Here is our target, a leucine-rich repeat protein from Bacteroides acidifaciens: MPLGIFQQCQNLTTVTLGSDCESLSDYCFDGCPLQHIYVKAVIPPVCQSNTFSGTENIFADCMLHVPVESLPIYRNHPTWKQFQHIKMSEATGI

And here is the nanobody we started from: EVQLVESGGGLVEAGGSLRLSCVASGLGDRAVAQAWFRQVPGQEREFVSHIIVRDGAAYYADSVKGRFTISRDNAKNAMYLQMNELKPDDTAVYYCAALLRIRATAYGSRYRWFWGQGTQVTVSS

This is the structural model for those sequences.
């Protein structure tokens, strides 16, 4: 992961991971003050041991938005379940 | 065309074992996950276990981890749940489920859960 990407992360509060995202590298969010992560992938991306390392309190503070069909899968995934705030990203609040 | 049929439920004493089976048809190559859920009347369906089709990874709810084992037999289009050390709290209707890709569009793929009819598991004390 190039260091230049992390320099730009100081202003990154929202990220969207595309539906074809299959994996996340170690430290890919290092130094990013993320408040929202939108994951479009129906199957949770594979994480490494340090994917979320270098993020301050991400599991406590960041809202994870997942496809409505995938909510049970994300909530029971060993890494992604650590997010304390998981909600559906589809507009199903009718 | 998609059909999921559970079997193997029944009455068992606490500490006993059951093996649930799910035979699926109509999945083709569209299934991305297969799962077991359970439901007690008046409560929402609860996740029990699932398998990711692309890599075979299996995951479990904390309440069943170490006691339940999910497996698949691709040749028979069958999925199993081996339930050991059963407790009265495991009493529920168990549903086989599959998450299928039902359509690819310019805006991405659409997915839907397909459900079996359920099989009753009752664990007496």

Every structure and outcome you will meet was computed, and none was measured. Numbering runs sequentially along each chain, without an antibody scheme.

Let's look at the site. On the target's loops, Ile43 met the binder's Val32 and Ile52, Val42 met its Tyr111, and His77 and Pro78 met its Tyr59. On the helical part, Pro72, Ile73 and Asn76 lay against binder Phe37, His50 and Phe47, respectively, and Lys81 formed a salt bridge with binder Asp62. Finally, the binder's Trp113 rested on Ile73 and Glu69, hydrogen bonding to the Glu69 backbone.

## Design 1

The model said Y59I+L99I+Y111F greatly weakened the interface. It could not place this variant reliably, so we have only the old contacts to go on. In CDR2, Tyr59 had covered target His77 and Pro78, which isoleucine may be too short to do. In CDR3, Leu99 had grazed the target and Tyr111 had leaned on its Val42. We cannot apportion the blame, and the start remained the running best.

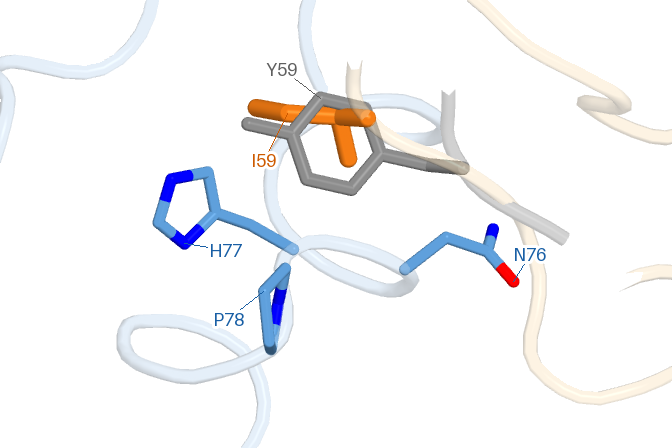
Y59I beside target Asn76, His77 and Pro78, with the old side chain gray, the new one orange and target residues blue. These views use one predicted model apiece and draw its polar contacts as dashes; the discussion ignores those that don't recur across predictions.

## Design 2

Predicted binding after Q34L+I52V+R112P improved greatly. Val52 in CDR2, a carbon smaller than isoleucine, still touched target Ile43, and nearby binder Arg54 gained a contact with target Glu22. Positions 34 and 112 made no lasting contact before or after, though leucine and the rigid proline might have steadied the binder itself. No replacement can be credited alone, and all three went forward as the running best.

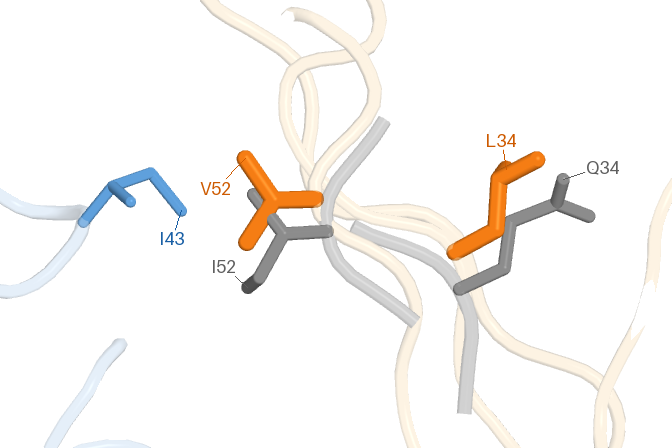
I52V and Q34L, shown with target Ile43.

## Design 3

The thing to know about V32S+R54L+L99K is that it sharply weakened the predicted interaction. No trustworthy complex emerged. Binder Val32 and Leu99 had lain against target Ile43 and Val42, greasy partners for a hydroxyl or a charge, and leucine could not reproduce Arg54's salt bridge to target Glu22. Any of these may have mattered.

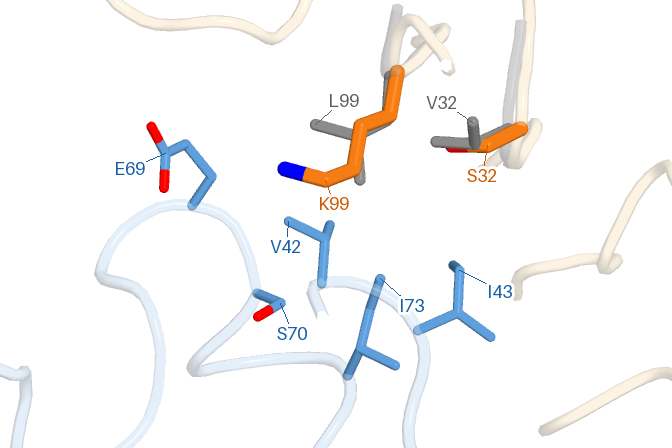
L99K and V32S laid onto the earlier pose, with target Val42, Ile43, Glu69, Ser70 and Ile73.

## Design 4

Following A33G+R54A+L99A, the target was expected to be bound far worse than by the running best. The binding position became uncertain. Each replacement removed material: the methyl that brushed target Ile43, the arginine paired with Glu22, and most of the leucine against Val42. The combined trimming plausibly left too little to hold on with.

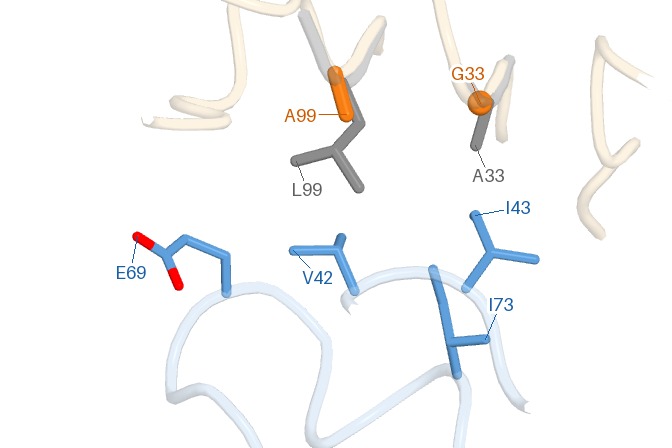
L99A and A33G laid onto the earlier pose, with target Val42, Ile43, Glu69 and Ile73.

## Design 5

H50V was likely, relative to the running best, highly beneficial for binding. This CDR2 position touched target Ile73 both before and after. My reading is that a compact hydrocarbon suited the isoleucine better than a polar ring did. The predicted gain came even though binder Lys65 now sat near the like-charged target Lys81. Val50 joined the running best.

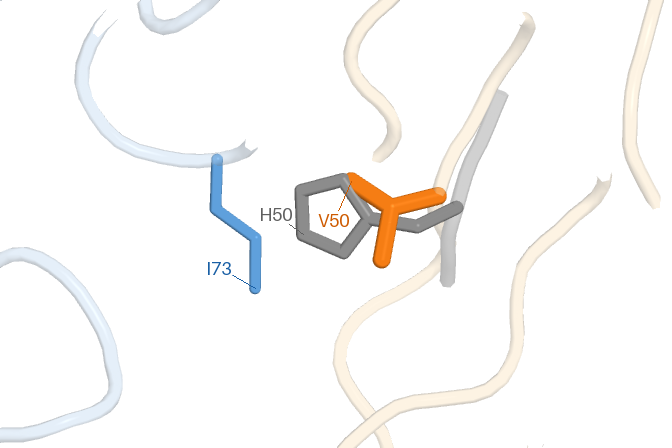
H50V beside target Ile73.

## Design 6

With V32W+A33F+Y59V, the binder was predicted to bind worse. In CDR1, Trp32 kept target Ile43 and added Val42, while Phe33 spread across Val42, Ile43, Pro44, Ser70 and Ile73, where alanine had made only glancing contact. But Val59 lay on Asn76 and His77, giving up Pro78 and the hydrogen bond that Tyr59 made to His77 in the running best. That loss, or crowding by the new rings, may have outweighed the broader contact.

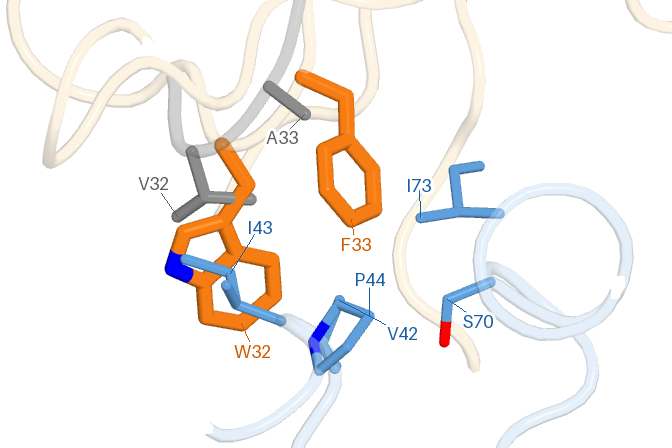
A33F and V32W with target Val42, Ile43, Pro44, Ser70 and Ile73.

## Design 7

The model said V50T+R54V+W113Y weakened the interface severely. It offered no dependable arrangement. Threonine brought a hydroxyl to the position facing target Ile73, and valine lacked Arg54's reach toward Glu22 and Ile43. Tyrosine, though aromatic, might not reproduce Trp113's hydrogen bond to the target's Glu69 backbone. We cannot separate these effects.

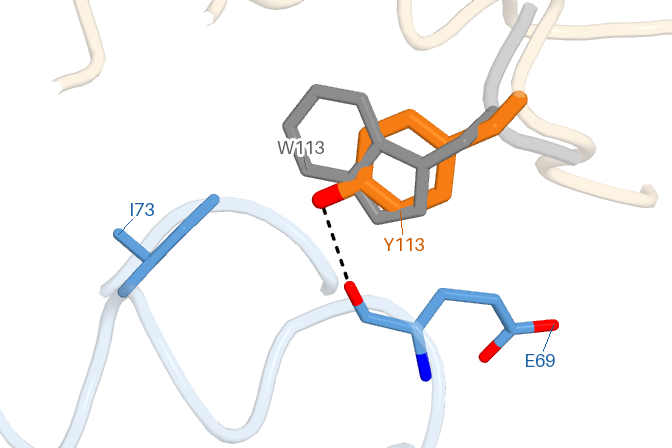
W113Y beside target Glu69 and Ile73.

## Design 8

Computed binding after Y59R deteriorated sharply. Arginine still lay against target His77 and Pro78, but the hydrogen bond to His77 was gone. Because this replacement came alone, it tells us that reaching those residues was not enough. Tyrosine's flat ring and well-placed hydroxyl probably fitted them better than a flexible, charged chain.

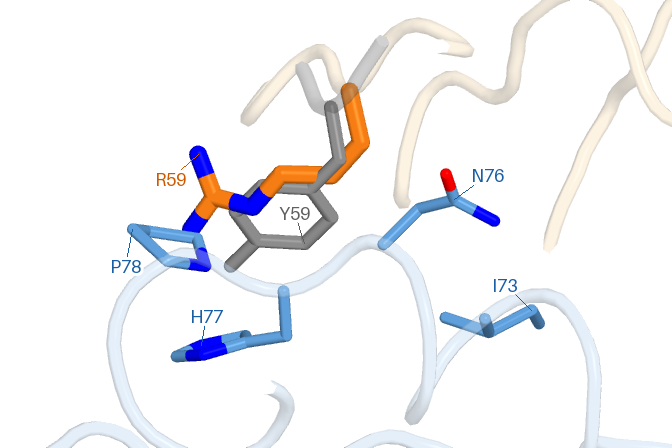
Y59R with target Ile73, Asn76, His77 and Pro78.

## Design 9

The thing to know about D29S is that it left the predicted interaction about where it was. Neither aspartate nor serine at this CDR1 position kept in touch with the target, which may explain why the charge was dispensable. The running best kept Asp29.

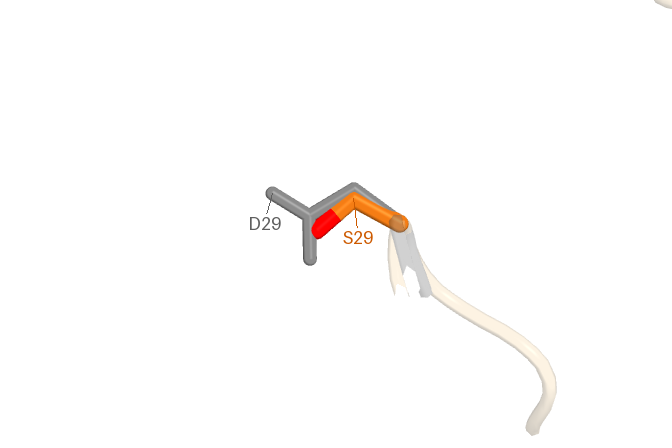
D29S, with no target residue close enough to be drawn.

## Design 10

Following V50A+Y111K+W113F, the target was expected to be bound much less well than by the running best. The model could not settle on a complex. Alanine offered target Ile73 less surface, lysine put a charge where a ring had met Val42, and phenylalanine had no donor for the Glu69 backbone. Each is a plausible cost.

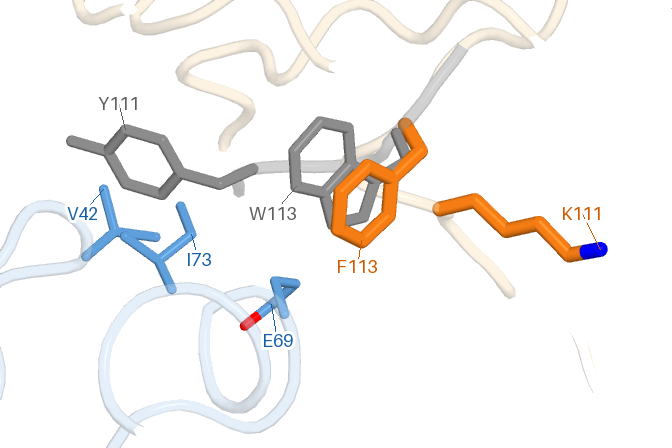
W113F and Y111K laid onto the earlier pose, with target Val42, Glu69 and Ile73.

## Design 11

V32D+Y59N+L99W was likely, relative to the running best, very detrimental to binding. Without a credible structure, we can only infer why. Aspartate put a charge at the position facing target Ile43, asparagine removed the ring covering His77 and Pro78, and tryptophan may have been too bulky beside Val42.

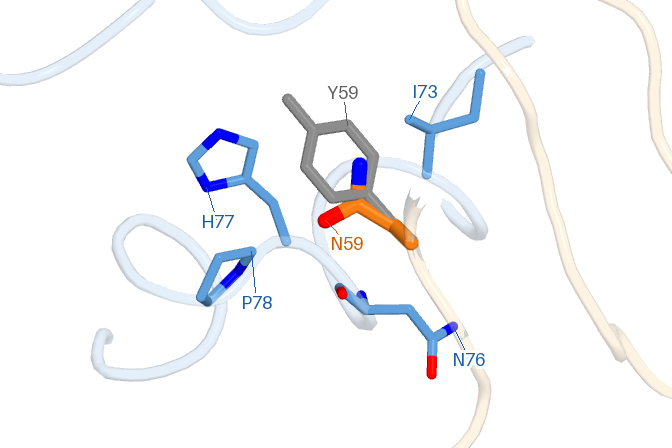
Y59N laid onto the earlier pose, with target Ile73, Asn76, His77 and Pro78.

## Design 12

With L99S, the binder was predicted to bind far worse. Notice that this single replacement was enough to leave the docking uncertain. Leu99 had rested on target Val42, and small, polar serine would hardly fill its place. Since every other residue tried here also appeared in a poorer design, leucine's particular shape may matter, either against the target or in supporting CDR3.

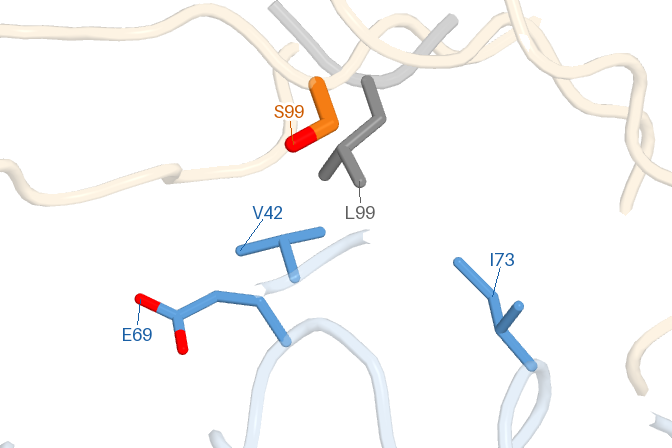
L99S with target Val42, Glu69 and Ile73.

## Design 13

The model said Y59D+L99I+Y111K weakened the interface greatly. Again there was no reliable geometry to inspect. Aspartate took away the ring against target His77 and Pro78, while the binder's contacts with Val42 were altered by a shifted branch at 99 and a charge at 111. Isoleucine's own effect stayed unresolved.

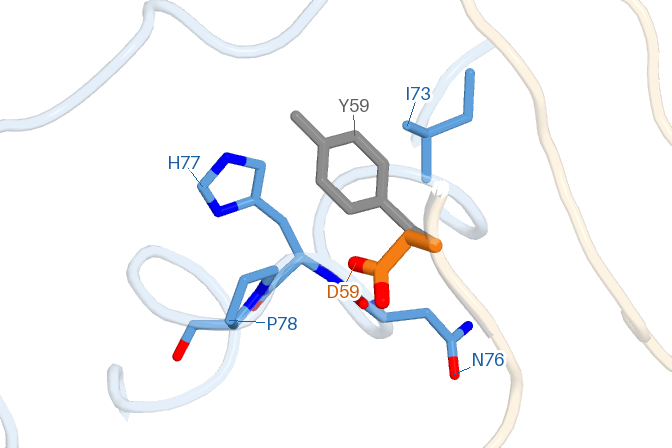
Y59D laid onto the earlier pose, with target Ile73, Asn76, His77 and Pro78.

## Design 14

Predicted binding after Y111F remained comparable. Phenylalanine sat on target Val42 as tyrosine had, so the hydroxyl appeared unnecessary. That also points to the other two replacements as the likelier trouble in design 1. Binder Lys65 no longer approached target Lys81, with no evident benefit, and the running best retained Tyr111.

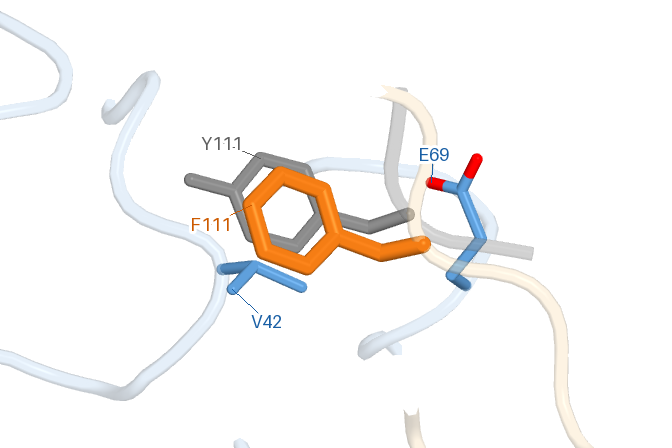
Y111F with target Val42 and Glu69.

## Design 15

The thing to know about V52W is that it greatly weakened the modelled interaction. Tryptophan kept target Ile43 and extended to Pro44 and Ile73. Look at its neighbors, though: binder Val50 lost Ile73, and Arg54 lost its packing against Glu22. The large ring seems to have displaced useful contacts in making its own.

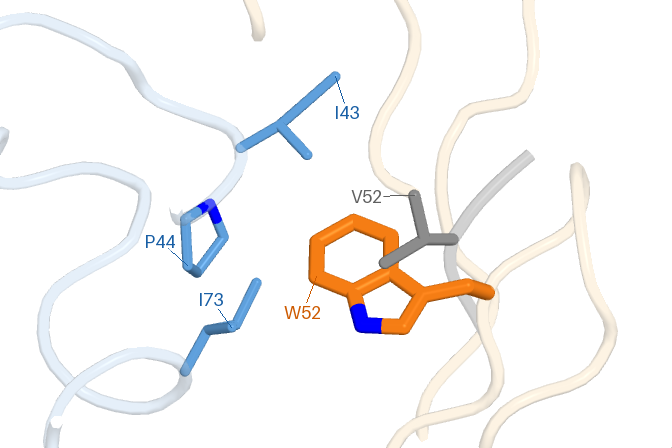
V52W with target Ile43, Pro44 and Ile73.

## Design 16

Following V32A+Y111D+W113L, the target was expected to be bound far worse than by the running best. How the two would meet was unclear. Alanine offered less to target Ile43, aspartate was a poor chemical match for Val42, and leucine could not supply tryptophan's hydrogen bond to Glu69. These losses may have compounded.

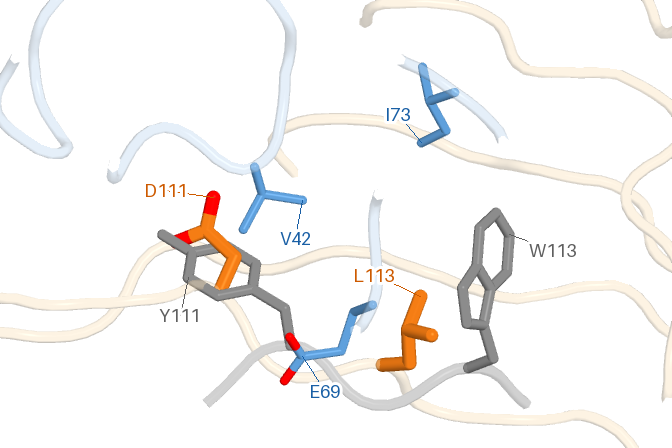
W113L and Y111D with target Val42, Glu69 and Ile73.

## Design 17

V32P+A33V+V50H was likely, relative to the running best, strongly detrimental to binding. Pro32 still touched target Ile43, Val33 and His50 touched Ile73, and binder Tyr107 picked up the target's Gly93. Those contacts alone don't explain the drop. Restoring histidine reversed the favorable replacement of design 5, making it a reasonable suspect, although the CDR1 changes may have contributed.

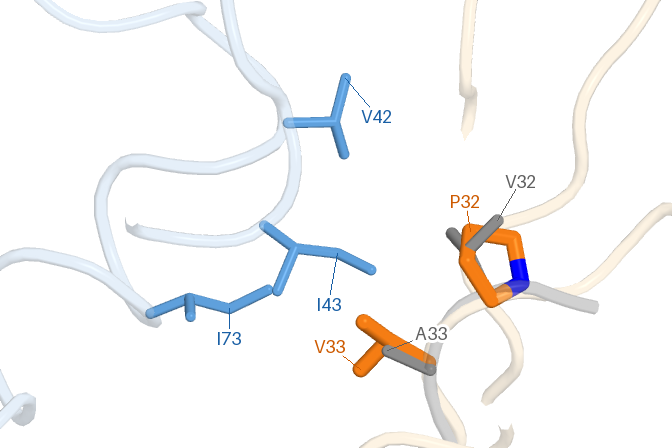
A33V and V32P with target Val42, Ile43 and Ile73.

## What this target wants

The overall best was design 5, carrying Q34L+H50V+I52V+R112P and predicted to bind far better than the start, with a confidently modelled interface.

Here is its sequence: EVQLVESGGGLVEAGGSLRLSCVASGLGDRAVALAWFRQVPGQEREFVSVIVVRDGAAYYADSVKGRFTISRDNAKNAMYLQMNELKPDDTAVYYCAALLRIRATAYGSRYPWFWGQGTQVTVSS

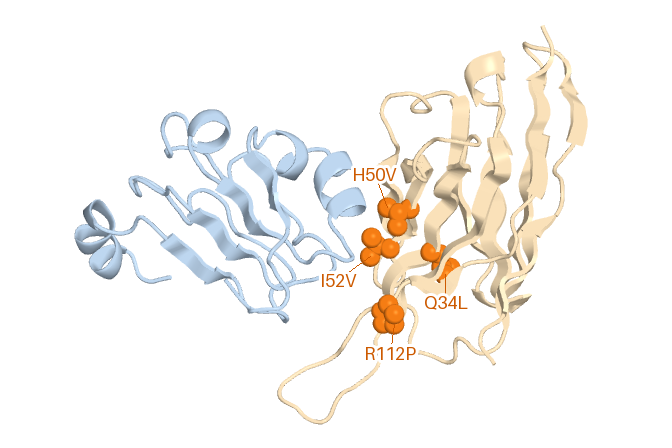
The final complex, with the target pale blue, the binder pale orange and side chains that differ from the start as orange spheres.

So what did the predictions favor? Against the target's Val42, Ile43 and Ile73, they favored nonpolar side chains of modest size: valine at binder positions 50 and 52, and leucine at 99. Beside Val42, either tyrosine or phenylalanine served at 111, and against His77 and Pro78 they preferred tyrosine at 59, with its ring and hydrogen bond.

The best design also kept Val32 on target Ile43, Arg54 by Glu22, and Trp113 bonded to the Glu69 backbone, although these were only ever replaced in combinations. Its framework contacts, Phe37 and Phe47 against target Pro72 and Asn76, and Asp62 against Lys81, were never varied.

The predictions argued against polar residues facing the hydrophobic patch, arginine in place of Tyr59, and bulk at 52. Touching more of this target was no advantage in itself when it came at the expense of contacts that already fitted.